The binder covers a surface of an ABM domain-containing protein where a helical stretch leads through a loop into a β-strand. The patch mixes nonpolar side chains with histidines and acidic glutamates.

Target sequence: MIYEIALLPIHPTHVDTFTHAFAEVAPLLSRAKGHVSHVLAQGIESPHQFNLIVQWQTLEDHAPGFEASEDHQVFMAHLTPYFSEEPTVYHVQGGAFETHAPTSPGGARLDDNRPTP

Starting nanobody: QVQLVESGGGSVQAGGSLRLSCAASGYTNILFAMGWFRQAPGKEREGVAALSRRSGRTYYADSVKGRFTVSLDNAKNTVYLQMNSLKPEDTALYYCAAQPSFYLDPLDPRLYTYWGQGTQVTVSA

Backbone model:
């Protein structure tokens, strides 16, 4: 499984509207061949830095697959005016995030593989 | 819809100079990196030089540092490769390439999306 990490520097004057701009074109990303999931996350230490994290079935599904598509051209044309500098992109290989069920208020456990403190 | 057209290839004696040009058209505003790649007979395609369109930062293969200069004319959407002090080892088919992202290794040909047709550079001893 492949994760695309895209570091998106956003103009300070556009930070409050960027999430909406992304939502307008997110369907183009979501329908791409090999797309599994994605999240757009805002930086805490640097609020003008957004991270787009995309899970792809293969590297080739993202680059060149999605990047060569007409959908990508429209997607990037919509977002590019928001960027203060070029985005930086790289890929990593790994499994899905590990998740643990929350403990019920009565103390019952929903997942017993959690390490104890 | 993005198209890249190279020009400026040719034959030159060792120590000579050539200047390659690559004109980009179509959705050029989404292109963040542009670069030059080459392939000699019997060899794999390799990165030569690249630049970031927004910052202007340049990147070079070790074999061409100090001899080659990549530059950009944003008004013409054209990237250039000035090749000085040419050696016979520089003989190759030279490709212009562009990508709609800026990856950590801007000389990796696997990550470039758009490619020109190539222009031949021949350097005789």
């Amino acid at each position: 499984m492949i994760y695309e990490i895209a570091l998106l520097p956003i103009h300070p004057t556009h930070v409050d509207t960027f999430t909406h701009a992304f939502a307008e074109v997110a369907p183009l990303l979501s329908r791409a061949k090999g797309h599994v999931s994605h999240v757009l996350a805002q930086g805490i230490e640097s609020p003008h830095q957004f991270n787009l994290i995309v899970q792809w079935q293969t590297l080739e599904d993202h680059a060149p697959g999605f990047e060569a598509s007409e959908d990508h051209q429209v997607f990037m044309a919509h977002l590019t005016p928001y960027f203060s500098e070029e985005p930086t992109v790289y890929h990593v290989q790994g499994g899905a995030f590990e998740t643990h069920a929350p403990t019920s208020p009565g103390g019952a456990r929903l997942d017993d593989n959690r390490p104890t403190p | 819809q993005v198209q890249l057209v190279e020009s400026g290839g040719g034959s030159v004696q060792a120590g000579g100079s050539l200047r390659l040009s690559c004109a980009a058209s179509g959705y050029t505003n989404i292109l963040f990196a542009m670069g030059w790649f080459r392939q000699a007979p019997g060899k794999e395609r390799e990165g030569v030089a690249a630049l970031s369109r927004r910052s202007g930062r340049t990147y070079y293969a070790d074999s061409v540092k100090g001899r080659f200069t990549v530059s950009l004319d944003n008004a013409k959407n054209t990237v250039y490769l000035q090749m000085n002090s040419l050696k016979p080892e520089d003989t190759a088919l030279y490709y212009c390439a562009a990508q709609p992202s800026f990856y950590l290794d801007p000389l990796d040909p696997r990550l470039y999306t758009y490619w020109g047709q190539g222009t031949q550079v021949t350097v005789s001893a």

Structures and outcomes alike come from computation, not from laboratory measurement. Numbering is sequential along each chain and follows no antibody scheme.

At the start, the nanobody's CDR1 loop lies mainly against a target helix, CDR2 meets target E86, and CDR3 reaches from target E67 to the strand around V89. Each step applies swaps to the template, the best nanobody so far, and is compared with it.

Step 1 combines N29→G, L104→P and T113→S. N29 grazes target T80, L104 rests on target T88 and Y90, and T113 hydrogen-bonds to target E67. The variant is a poorer predicted binder, with no reliable pose. Proline may distort CDR3 beside the strand, but the swaps cannot be separated.

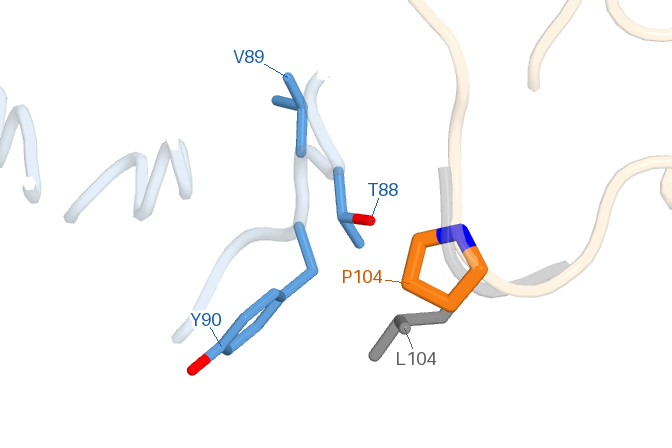
L104→P beside target T88, V89 and Y90, with the old side chain gray, the new one orange and target residues blue. Only one of the repeated predictions is pictured each time, with dashes for its possible hydrogen bonds; a bond that most other predictions lack is treated as absent in the text.

Step 2 makes I30→F, F32→Q and S55→T. I30 and F32 pack around target M76, while S55 hydrogen-bonds to target E86. The result is a poorer predicted binder that cannot be placed confidently. Polar glutamine may be ill suited to the partly nonpolar surface under F32.

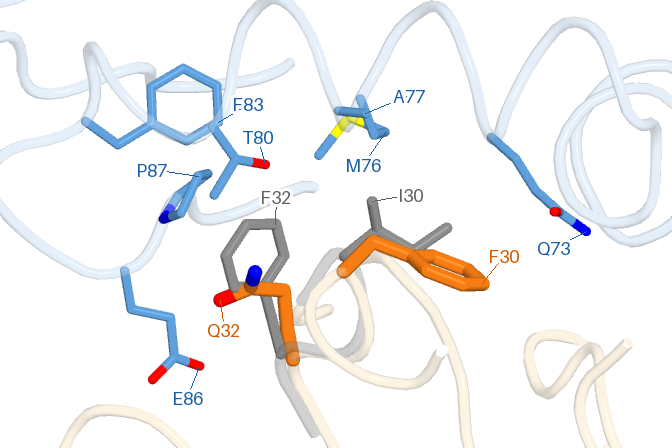
F32→Q and I30→F near target Q73, M76, T80 and F83.

Step 3 introduces F32→L, F102→R and Y103→E. F32 covers target M76 and T80, the F102 backbone pairs with target V89, and Y103 hydrogen-bonds to target E67. This is a poorer predicted binder, of uncertain pose. Removing three aromatic rings probably costs packing, and the new glutamate could repel E67.

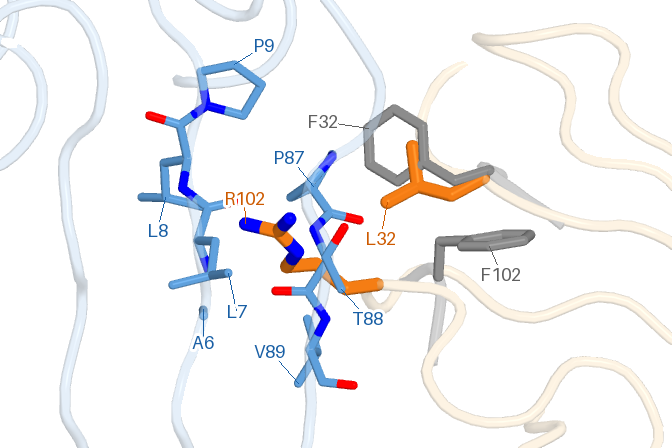
F32→L and F102→R, laid onto the template's pose, near target P87, T88 and V89.

Step 4 tries I30→L, S101→M and Y114→T. I30 contacts target Q73, M76 and A77; S101 hydrogen-bonds to target E67, and Y114 to that residue's backbone. A poorer predicted binder results, without a dependable pose. Methionine lacks serine's hydroxyl and may be too large here.

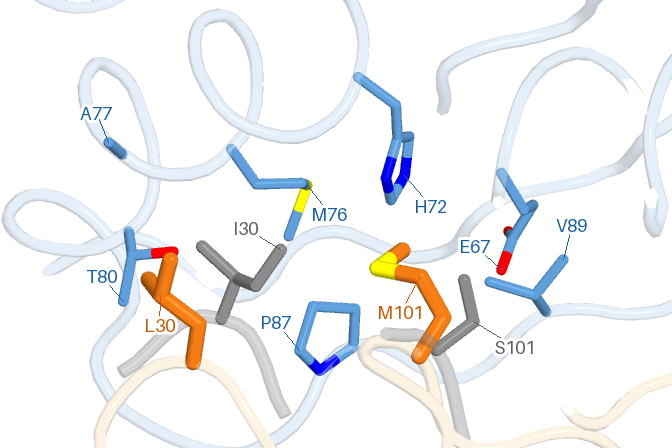
S101→M and I30→L with target E67, M76, A77 and V89.

In step 5 the swaps are Y27→L, Y103→F and L111→Q. Y27 leans on target Q73, and Y103 hydrogen-bonds to target E67, which L111 only brushes. The design is a poorer predicted binder, and its contacts are unresolved. Loss of the Y103 hydroxyl is one plausible cause.

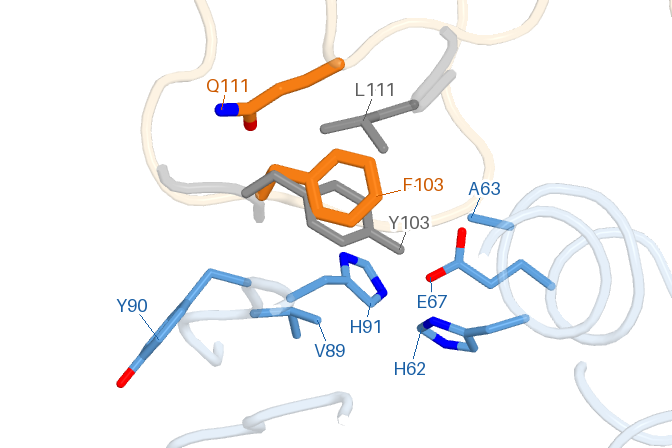
Y103→F and L111→Q near target E67, V89 and H91.

Step 6 applies Y27→K, F32→Y and S101→P to residues whose contacts include target Q73, M76 and E67, respectively. It yields a poorer predicted binder with no settled pose. Proline cannot supply serine's hydrogen bond to E67, which may contribute.

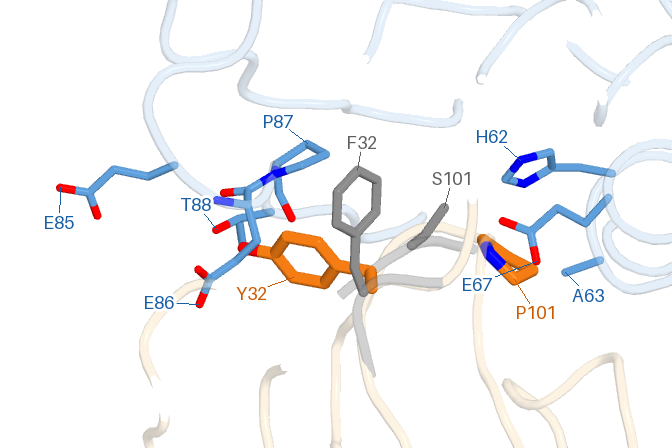
F32→Y and S101→P, overlaid on the template's pose, with target E67, E86 and P87.

Step 7 makes Y27→F, P100→H and Y114→V. Y27 touches target Q73, P100 sits against target E67 and H72, and Y114 bonds to the E67 backbone. The variant is a poorer predicted binder. Its placement is uncertain, though histidine might crowd the space that compact proline fills.

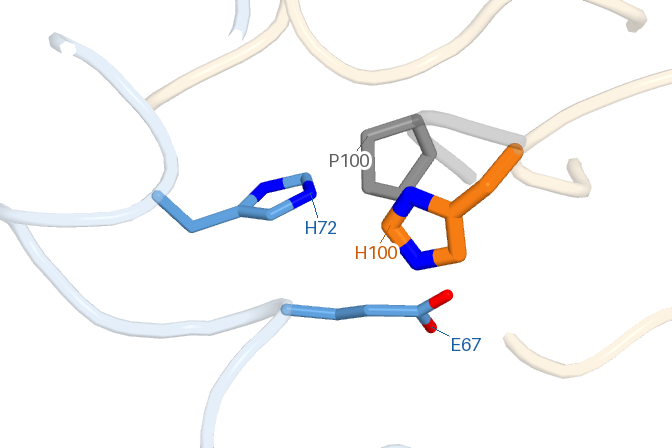
P100→H beside target E67 and H72.

Step 8 brings together Y27→K, F32→N and Y103→M, replacing rings that lie on target Q73, M76 and H91, respectively. This too is a poorer predicted binder lacking a reliable pose, perhaps because it gives up both aromatic packing and a hydrogen bond to target E67.

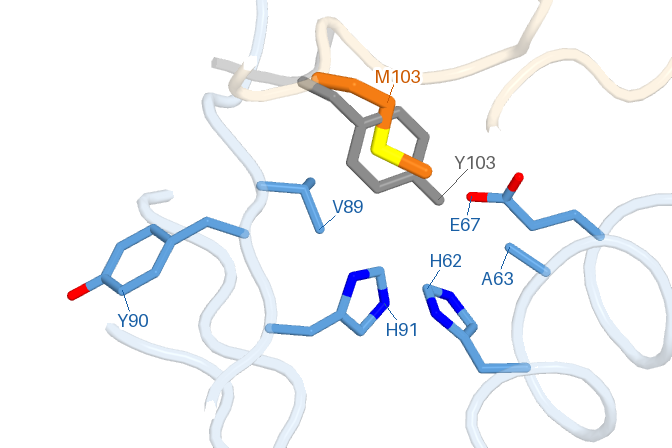
Y103→M, placed on the template's pose, near target E67, V89 and H91.

Step 9 combines I30→V, R54→M and T113→I. I30 contacts target Q73, M76 and A77, R54 hydrogen-bonds to the backbone of target T80 and F83, and T113 bonds to target E67. The design is a better predicted binder and becomes the template. V30 retains target M76 and A77, M54 lies along target F83, E85 and E86, and I113 covers target P64, E67 and A68. Nonpolar packing, newly extended to P64, may outweigh the lost hydrogen bonds, which include that of binder Y114.

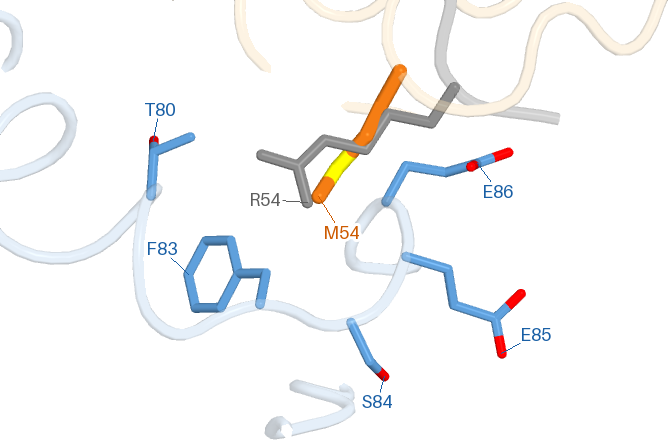
R54→M with target T80, F83, E85 and E86.

Step 10 makes R57→G, S101→T and Y103→D. In this template R57 forms a salt bridge with target E86, and S101 and Y103 both hydrogen-bond to target E67. The result is a far poorer predicted binder with no trustworthy pose. Removing a positive charge and adding a negative one probably suits these glutamates badly.

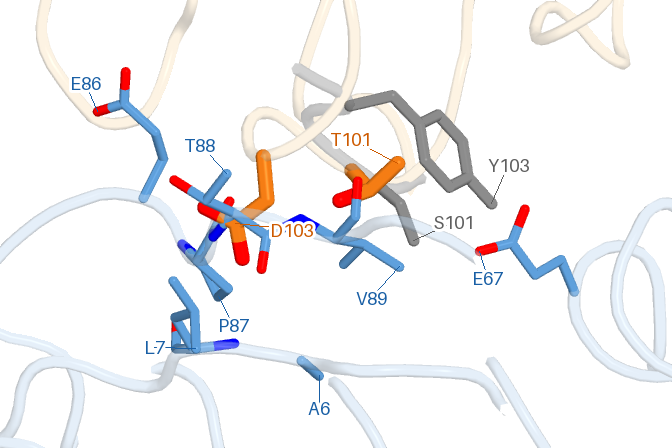
Y103→D and S101→T, laid onto the template's pose, with target E67, E86 and V89.

Step 11 tries S101→D, Y103→F and Y114→H. The first two positions donate hydrogen bonds to target E67, which Y114 now only skims. This is a much poorer predicted binder, and its pose is undetermined. E67 likely suffers from losing both hydroxyl partners while gaining an acidic neighbour.

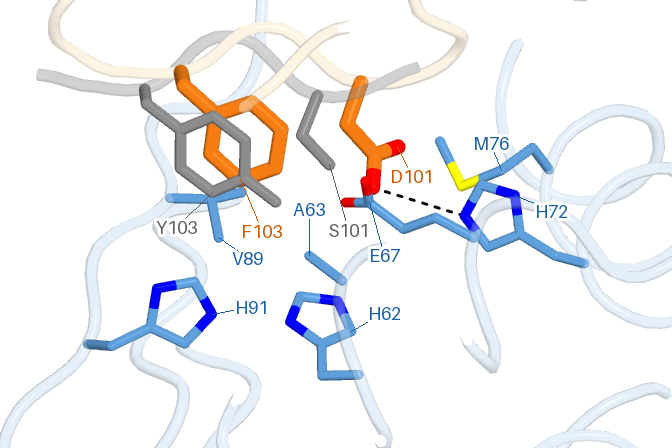
Y103→F and S101→D around target E67, V89 and H91.

Step 12 introduces Y27→V, Y103→W and Y114→F. Y27 bonds to the backbone of target Q73, Y103 bonds to target E67 and covers V89 and H91, and Y114 makes only marginal contact. A poorer predicted binder results. W103 rests on target A63 and H91 without the E67 bond, V27 scarcely reaches Q73, and F114 has no lasting contact. The lost hydrogen bonds may explain the decline.

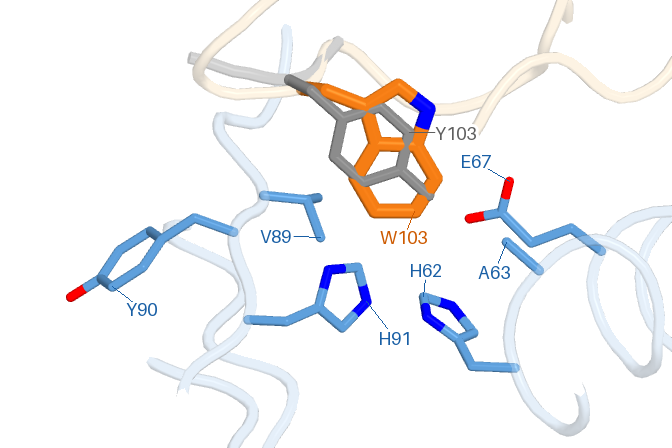
Y103→W near target A63, E67 and H91.

Step 13 is the single swap S52→N, at a serine that hydrogen-bonds to target E86. The variant is a far poorer predicted binder and cannot be positioned reliably. Asparagine can also form hydrogen bonds, so serine's small size or exact reach appears to matter.

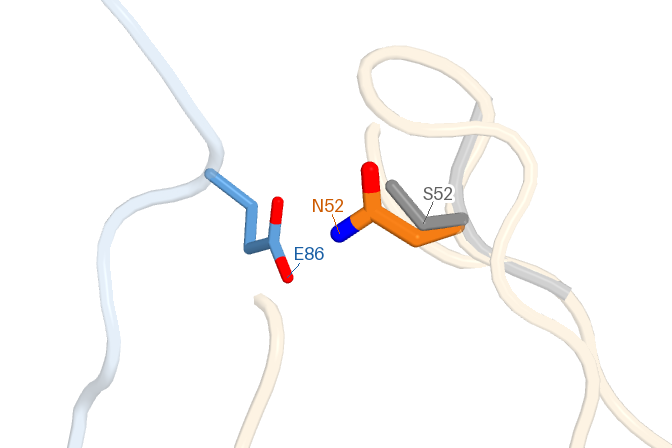
S52→N beside target E86.

Step 14 applies Y27→D, L104→F and Y114→N. Y27 contacts target Q73, L104 lies on target T88 and Y90 while its backbone pairs with V89, and Y114 is peripheral. The outcome is a much poorer predicted binder with no clear pose. Added negative charge or a rigid ring against the strand could be responsible.

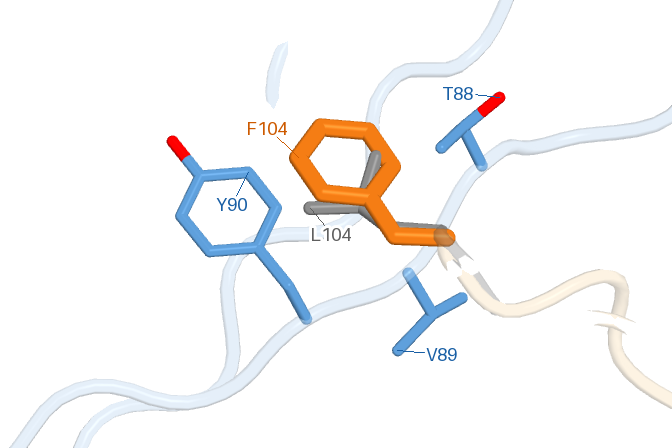
L104→F with target T88, V89 and Y90.

Step 15 makes only L111→Y, where leucine just reaches target H91. This is a better predicted binder, and the swap enters the template. Y111 packs against target A63 and H91, and binder Y103 gains packing against target E67. The larger ring seems to fill space that leucine leaves open.

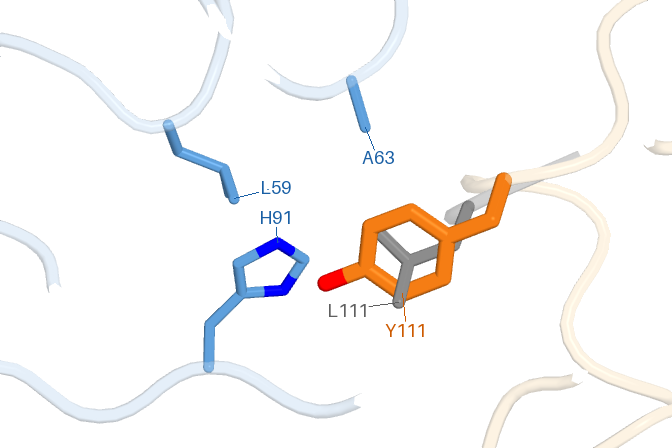
L111→Y near target L59, A63 and H91.

Step 16 combines L104→R, P106→L and P109→E. L104 rests on target T88 and Y90, while neither proline has a persistent contact. The design is a far better predicted binder, and all three swaps carry forward. R104 keeps only T88, and L106 and E109 make no steady contact. Binder F102 gains target M76 and P87, and S55 adds packing on target E86, while V30 leaves target M76 and A77 and F32 leaves target F83. Contacts at the swapped positions do not explain the gain; removing the prolines may let CDR3 settle differently.

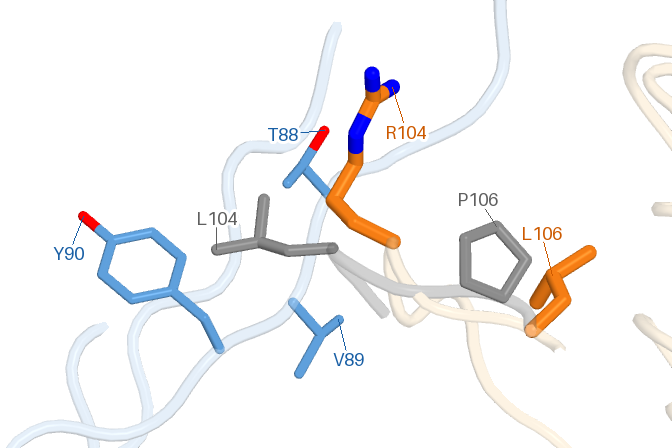
L104→R and P106→L with target T88, V89 and Y90.

Step 17 tests F102→L alone. The ring covers target M76, E86 and P87, and its backbone pairs with target V89. The result is a far poorer predicted binder. L102 keeps E86 and the pairing, adds target T88 and a backbone bond to P87, but loses M76. Binder V30 and F32 regain their earlier contacts, while V30 loses target Q73 and S55 loses target E86. The ring's reach to M76 apparently supports the more favorable arrangement.

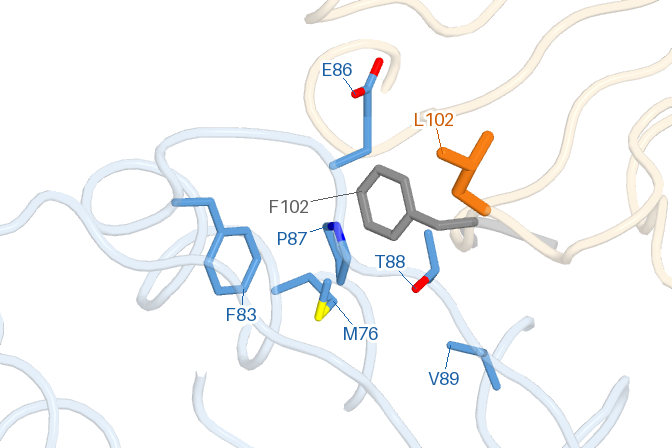
F102→L among target M76, E86, P87 and V89.

Step 18 makes Y27→V, M54→Y and P100→N. Y27 touches target Q73, M54 target E86, and P100 target E67 and H72. The variant is about as good a predicted binder as the template, which stays. V27 holds Q73, Y54 adds target E85, and N100 trades H72 for a hydrogen bond to the E67 backbone. These positions may be tolerant, or the effects may cancel.

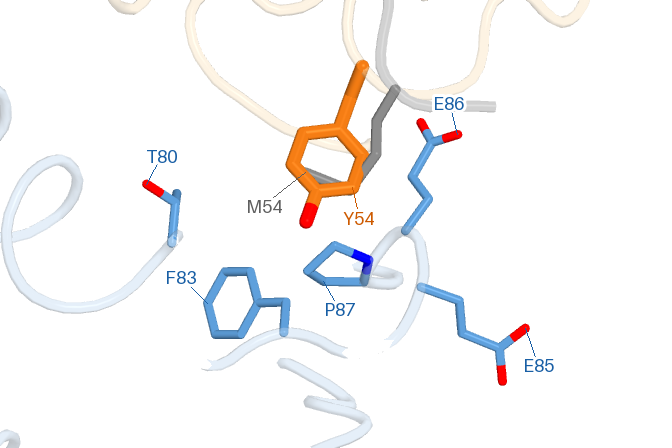
M54→Y near target F83, E85 and E86.

The best design comes from step 16 and is a far better predicted binder than the start, with a confidently modelled interface. It carries I30→V, R54→M, L104→R, P106→L, P109→E, L111→Y and T113→I.

Final sequence: QVQLVESGGGSVQAGGSLRLSCAASGYTNVLFAMGWFRQAPGKEREGVAALSRMSGRTYYADSVKGRFTVSLDNAKNTVYLQMNSLKPEDTALYYCAAQPSFYRDLLDERYYIYWGQGTQVTVSA

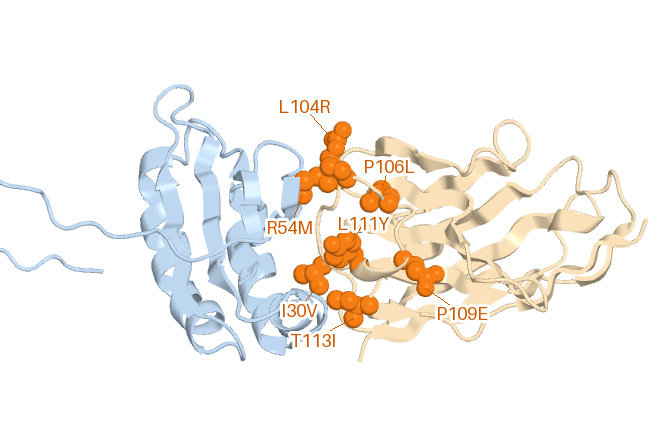
The final complex, with the target pale blue, the binder pale orange and side chains that differ from the start as orange spheres.

The predictions favor a binder that supplies polar partners to two target glutamates: hydroxyls at binder positions 101 and 103 for E67, and a small serine at 52, accompanied by S55 and R57, for E86. Between them, they favor phenylalanine at 102, with its ring on target M76 and its backbone paired with target V89. Tyrosine at 111 extends the packing onto target A63 and H91. Nonpolar side chains at 54 and 113 are favored, as is R104 with the prolines at 106 and 109 replaced, though only as parts of combined swaps.

The clearest things to avoid are asparagine at binder position 52 and leucine at 102. Combined swaps also argue, less directly, against replacing F32, removing the hydroxyls at 101 and 103, or placing acidic side chains beside target E67.